Client: The target is an N-acetylmuramoyl-L-alanine amidase domain-containing protein from Bacteroidota. Its site mixes charged side chains, hydrophobic patches and exposed backbone. How does an antibody Fv satisfy all of those at once?

The target sequence: MKRHIKYIIVHSTATFDPKVSQFYGDFHYVVERSGEIKRIHPESSIVKNVPEADNEAIHIAYAGGRNKSGNLGDTRTPVQEESLFNKIIALSVKYPSARIMGHEEFDAASGCPGFSVKEWLKGYEPGIAVA

The starting Fv: VH: QVQLVQSGAEVKKPGASVKVSCKASGYTFTDHFMNWVRQAPGQGLEWMGDILPKTGAAQYDKKFQGRVTMTRDTSISTAYMELSRLRSDDTAVYYCARDYDGPDTGPTMDVWGQGTTVTVSS VL: DIQMTQSPSFLSASVGDRVTITCRASQGFINFLAWYQQKPEKAPKRLIYALDKLASGVPSRFSGSGSGTEFTLTISSLQPEDFATYYCQQHILNIFTFGQGTKLEIK

In silico complex, binder last:
């Protein structure tokens, strides 16, 4: 059964070294440093992360979001960026009513995902691929 | 009955700003994105951007980025659109429109305000 | 940029005629498309959503169809109250795009 999804919320795991899957529990999907996408929870499940949105959200993260010094930022590898974008497109096709938003748009203090999702997606508008 | 009621017509000079209000009733204001769309005389519809009233998060079409600000006051169920550094080609009717939020419908604008005419002339 | 092109831009037809308006996307993979009717001096009104589903209160003479990059709105038997401008609209990656409009006159 398909939940009504209003949001595709983009996160980082807020980690430098994401070896421990305990940081993955707050997401439906995590894009690993290699670009591999791990499904953590079924899309039918409510994952608790952003209380005002969780009932109607799919949460997707990339593994990373902290540099060596522990500071938040955009630490996506090129392959993570590509995999993240492709998965977001697939999710937006499946959930056409959903808006694609960063965690910081719900909680500015989070600093998550370490880049502006809106600015990132603007770079892809003219290049949306024909399926 | 869902209703969007907009502020009245405005006449502005080039370089000024305009702020249009859109008061919502008959539904839970914070549950639906609110769109802003304009229409210049004799022209088609042009999407300007939207806002999520729950959080105030807004996005703008790149044509308006840097000149438009969309806000809301959830205590009075009212959305606002402010356009700055007005030019004569900003003369248009400005609409607010609620996003319809049904599963598998795709986003569509199911309820529209009556429109606010903004005239920019020297 | 994704563009929606409607054809024809202008159409004159008689009451009772079957009318077809086409909307073409500049890029494929449009999942959902909506159609709006706008009468002079009025706000637009949603006619069709999700390609082919009628909005509440819309007469059954209106229908939508299409796939890929080409979509149509059909009025099976034109009525005097159908004089209006018709717009298609799609949504992808948070961005709404309208077609330029088709003005329909009734003879």

Consultant: It has to cover nonpolar surface while giving partners to the polar groups it takes out of water. All the structures and binding outcomes here are computer predictions, not measurements. Numbering runs sequentially along each chain and follows no antibody scheme.

Client: In the first trial, does heavy-chain D104->G raise, lower or preserve predicted binding?

Consultant: It preserves it. This CDR-H3 aspartate forms a salt bridge with target K2, whereas glycine only grazes target S97. The charge pair seems dispensable, perhaps because water competes well for it. The starting sequence remains the working design.

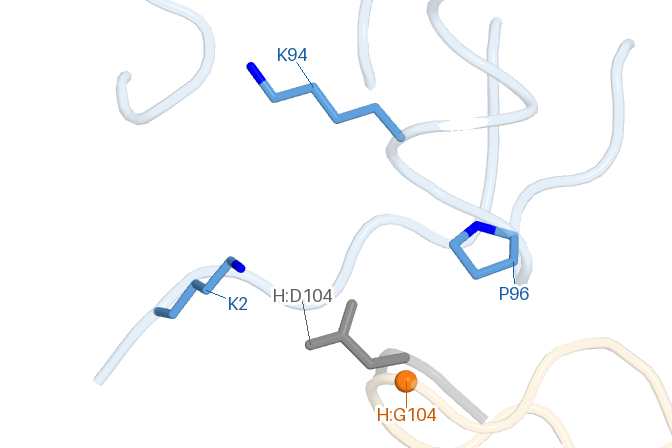
Heavy-chain D104->G, with the old side chain in gray, the new in orange, and target K2, K94 and P96 in blue. Each close-up shows one of several predicted models, with close polar atoms joined by dashes; some don't hold up in repeat predictions, and the text doesn't count them.

Client: Is heavy-chain K54->M likely to harm binding?

Consultant: No, it is predicted to be neutral. The CDR-H2 lysine hydrogen-bonds to the backbone of target E52 but sits near the like charge of target K6. Methionine gives up that bond, removes the repulsion and rests against target E52 and F106. These effects may cancel, and the change is not kept.

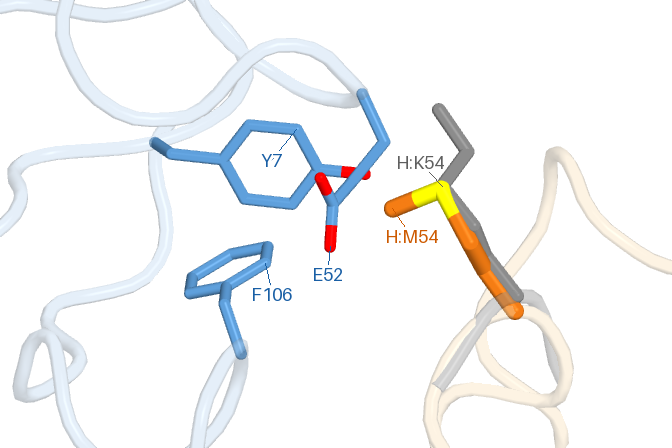
Heavy-chain K54->M beside target Y7, E52 and F106.

Client: With light-chain I92->L and N94->G together, is modelled binding stronger or weaker?

Consultant: Much weaker. In CDR-L3, I92 touches target I128, while N94 lies against target I100 and hydrogen-bonds to its backbone. The variant has no reliable placement, so its contacts are unknown, and this trial cannot separate the changes. Neither is kept.

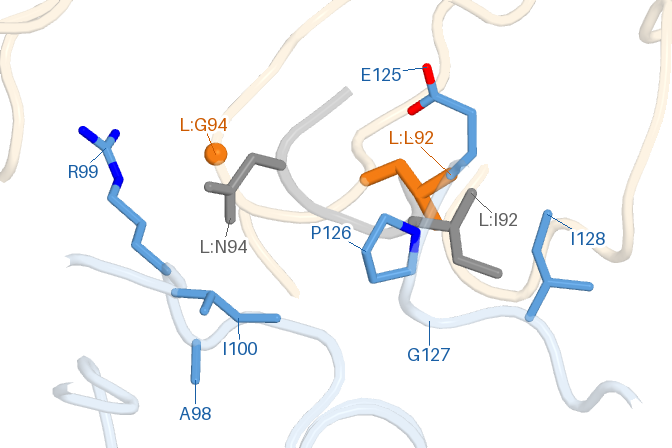
Light-chain I92->L and N94->G, with target residues including I100 and I128.

Client: If we make heavy-chain N35->S and D50->P, do we lose affinity?

Consultant: Yes, predicted affinity falls sharply. N35 in CDR-H1 has no stable target contact, but D50 in CDR-H2 forms a salt bridge with target R99. The variant cannot be placed with confidence. Proline removes the charge and may distort the backbone, though serine could also disturb the Fv's internal support. Both are dropped.

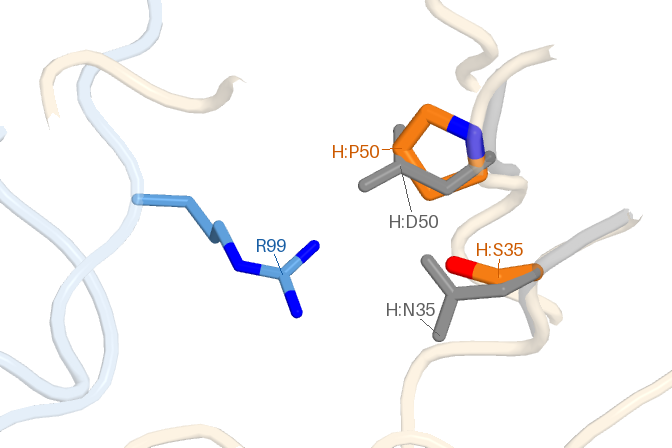
Heavy-chain N35->S and D50->P with target R99.

Client: Does light-chain L93->G raise, lower or preserve binding?

Consultant: It lowers predicted binding greatly. This CDR-L3 leucine nestles against target F85, I89 and I128, and with glycine no dependable binding mode emerges. Lost hydrophobic cover and a looser loop are both plausible causes. Leucine stays.

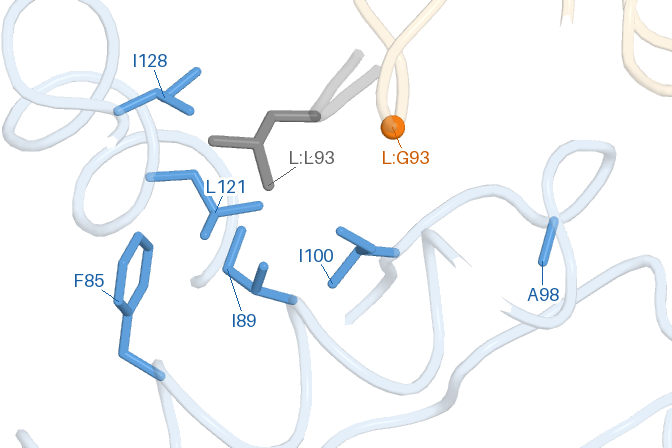
Light-chain L93->G laid onto the earlier design's pose, with target residues including F85, I89 and I128.

Client: Is heavy-chain T108->N likely to be harmful?

Consultant: No, it is predicted to be beneficial. Neither residue at this CDR-H3 position steadily touches the target. Nearby, heavy-chain T105 gains a backbone hydrogen bond to target S97 and heavy-chain P107 meets target R99, while some packing on target H4 and I128 disappears. The benefit may be indirect, through loop shape. This becomes the working design.

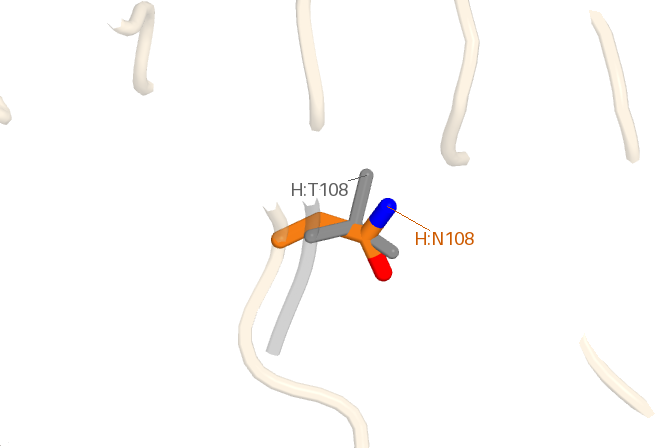
Heavy-chain T108->N, with no target residue close enough to draw.

Client: Is binding stronger or weaker with light-chain I92->L alone?

Consultant: Neither; it is predicted to be about equal. In this background, neither isoleucine nor leucine holds a target contact, and isoleucine stays. That points to light-chain N94->G as the damaging half of the earlier pair, although the working design has since changed.

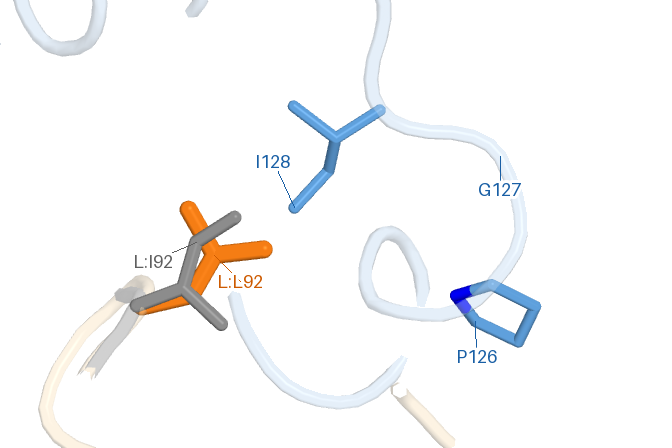
Light-chain I92->L near target P126, G127 and I128.

Client: Do we lose affinity with heavy-chain F33->I?

Consultant: Yes, computed affinity drops steeply. The CDR-H1 ring lies against target Y7 and R99, whereas isoleucine scarcely reaches that arginine. The Fv shifts, heavy-chain D99 loses its salt bridge to target R99, and CDR-H2 loses packing on target E52 and F106. A flat aromatic face probably supports the arginine as a branched side chain cannot. The change is rejected.

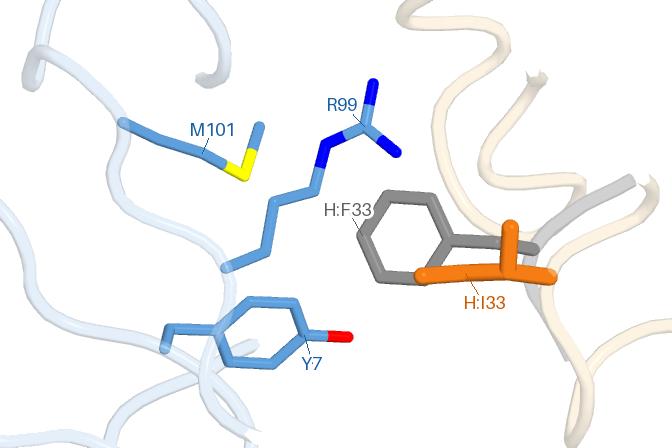
Heavy-chain F33->I with target Y7, R99 and M101.

Client: Do heavy-chain F33->W and T55->A together raise, lower or preserve binding?

Consultant: They raise it, by prediction. Tryptophan keeps the contact with target R99 and trades target Y7 for M101. In CDR-H2, alanine touches target F106 as threonine does. Heavy-chain D31 loses a backbone hydrogen bond to target K6, and heavy-chain P107 leaves target S97. The broader ring may suit arginine and methionine, but neither change is tested alone. Both enter the working design.

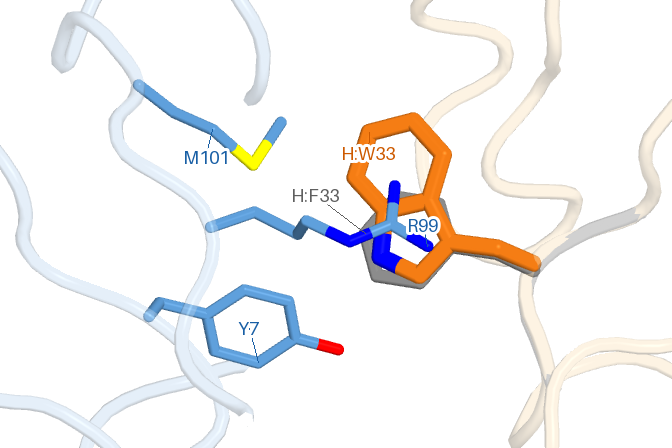
Heavy-chain F33->W with target Y7, R99 and M101.

Client: Is light-chain N94->S likely to hurt binding?

Consultant: Yes, it is expected to be harmful. Asparagine hydrogen-bonds to the backbone of target I100 and packs against that residue. Serine only brushes it, and is apparently too short to supply the bond. New heavy-chain contacts with target K6 and E105 do not compensate, so asparagine stays.

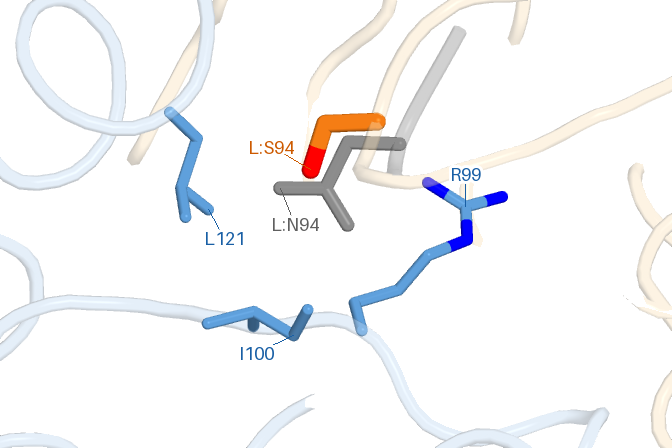
Light-chain N94->S with target R99, I100 and L121.

Client: Which word fits binding after heavy-chain A58->W, stronger or weaker?

Consultant: Neither; the prediction is about level. Both residues make a backbone hydrogen bond from CDR-H2 to target K118. Tryptophan adds packing on that lysine, but heavy-chain L52 parts from target M101, and light-chain L93 from target F85 and I89. The bulk seems merely to redistribute contact, and alanine stays.

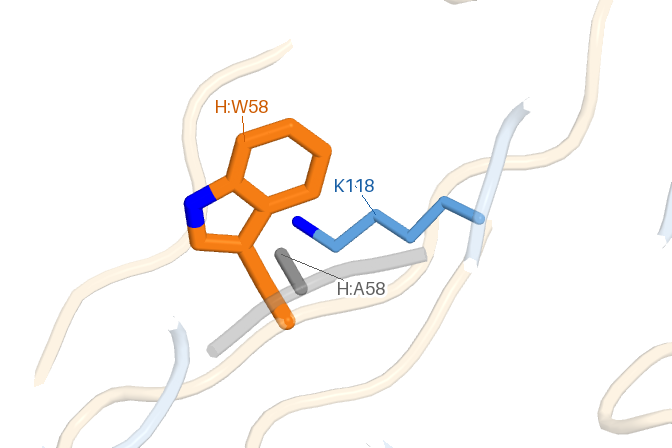
Heavy-chain A58->W beside target K118.

Client: If we make heavy-chain P107->N, do we lose affinity?

Consultant: No, we gain predicted affinity. The CDR-H3 proline leans on target R99, while asparagine lies against target S97 and hydrogen-bonds to its backbone. Heavy-chain D101 also gains contacts with target H4 and K6, though heavy-chain K54 loses a salt bridge to target E56. Exposed backbone plausibly favors an amide over proline, which cannot donate a hydrogen bond. The change joins the working design.

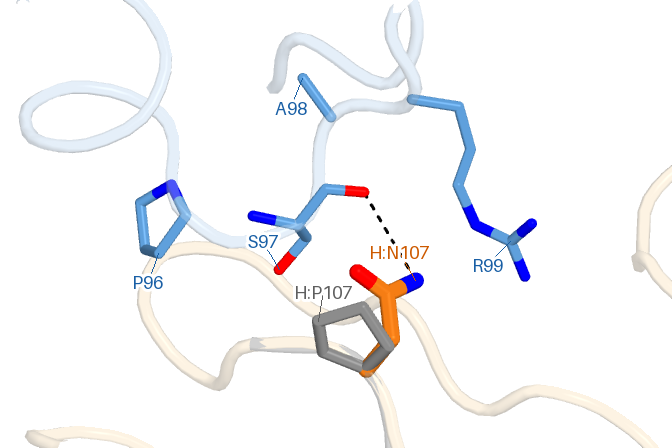
Heavy-chain P107->N with target P96, S97, A98 and R99.

Client: Do heavy-chain K54->F and light-chain N94->L raise, lower or preserve binding?

Consultant: They lower modelled binding severely. Phenylalanine touches target E52 and F106 without lysine's hydrogen bond. Leucine gives up the bond to target I100 and sits against target K118 and L121, while light-chain I2 and Q27 lose target P126. Since methionine at heavy-chain 54 makes similar contacts harmlessly, leucine is the likelier cause, though the ring may contribute. Neither is kept.

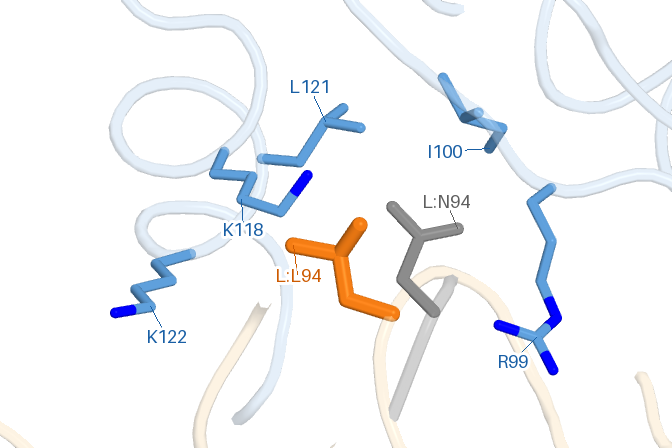
Light-chain N94->L with target residues including I100, K118 and L121.

Client: Is heavy-chain G102->N likely to be harmful?

Consultant: Yes, predicted binding weakens. Both residues make a backbone hydrogen bond from CDR-H3 to target S97, but neighboring heavy-chain D101 loses its backbone bond to target H4 and its packing on target K6. Heavy-chain K54 regains its salt bridge to target E56, which is not enough. Glycine may permit a turn that asparagine strains, and it stays.

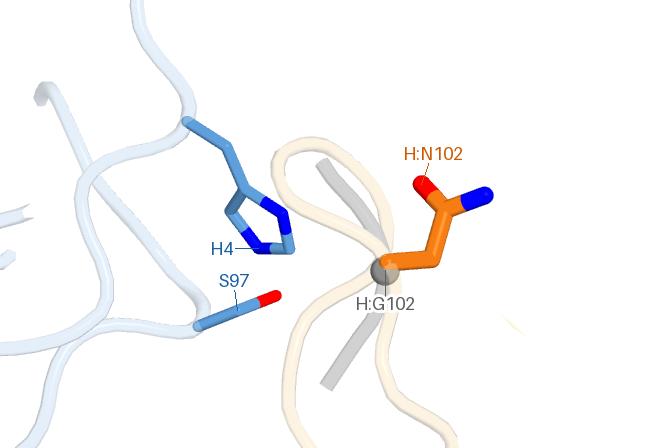
Heavy-chain G102->N with target H4 and S97.

Client: Which design is best overall?

Consultant: The one carrying heavy-chain F33->W, T55->A, P107->N and T108->N. It is predicted to bind far better than the start, with a confidently modelled interface.

Its sequence: VH: QVQLVQSGAEVKKPGASVKVSCKASGYTFTDHWMNWVRQAPGQGLEWMGDILPKAGAAQYDKKFQGRVTMTRDTSISTAYMELSRLRSDDTAVYYCARDYDGPDTGNNMDVWGQGTTVTVSS VL: DIQMTQSPSFLSASVGDRVTITCRASQGFINFLAWYQQKPEKAPKRLIYALDKLASGVPSRFSGSGSGTEFTLTISSLQPEDFATYYCQQHILNIFTFGQGTKLEIK

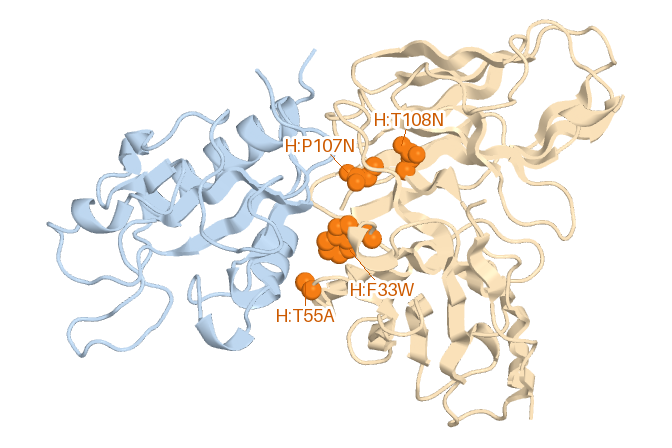
The final complex, with the target in pale blue, the binder in pale orange and side chains that differ from the start as orange spheres.

Client: So what does this target want from a binder?

Consultant: The predictions favor surrounding target R99 with an aromatic ring at heavy-chain 33 and the carboxylates of heavy-chain D50 and D99, although neither acid is tested alone. They also favor asparagines that reach target backbone, with light-chain 94 bonding to I100 and heavy-chain 107 to S97. Heavy-chain G102 and N108 appear to help by shaping CDR-H3. Light-chain 93 fares much better as leucine than glycine, even though its starting contacts do not persist in the final complex.

They argue against replacing the ring at heavy-chain 33 with a branched side chain, or making light-chain 94 shorter or hydrophobic. Extra nonpolar bulk at heavy-chain 54 or 58 brings no predicted gain, and the salt bridge to target K2 appears optional.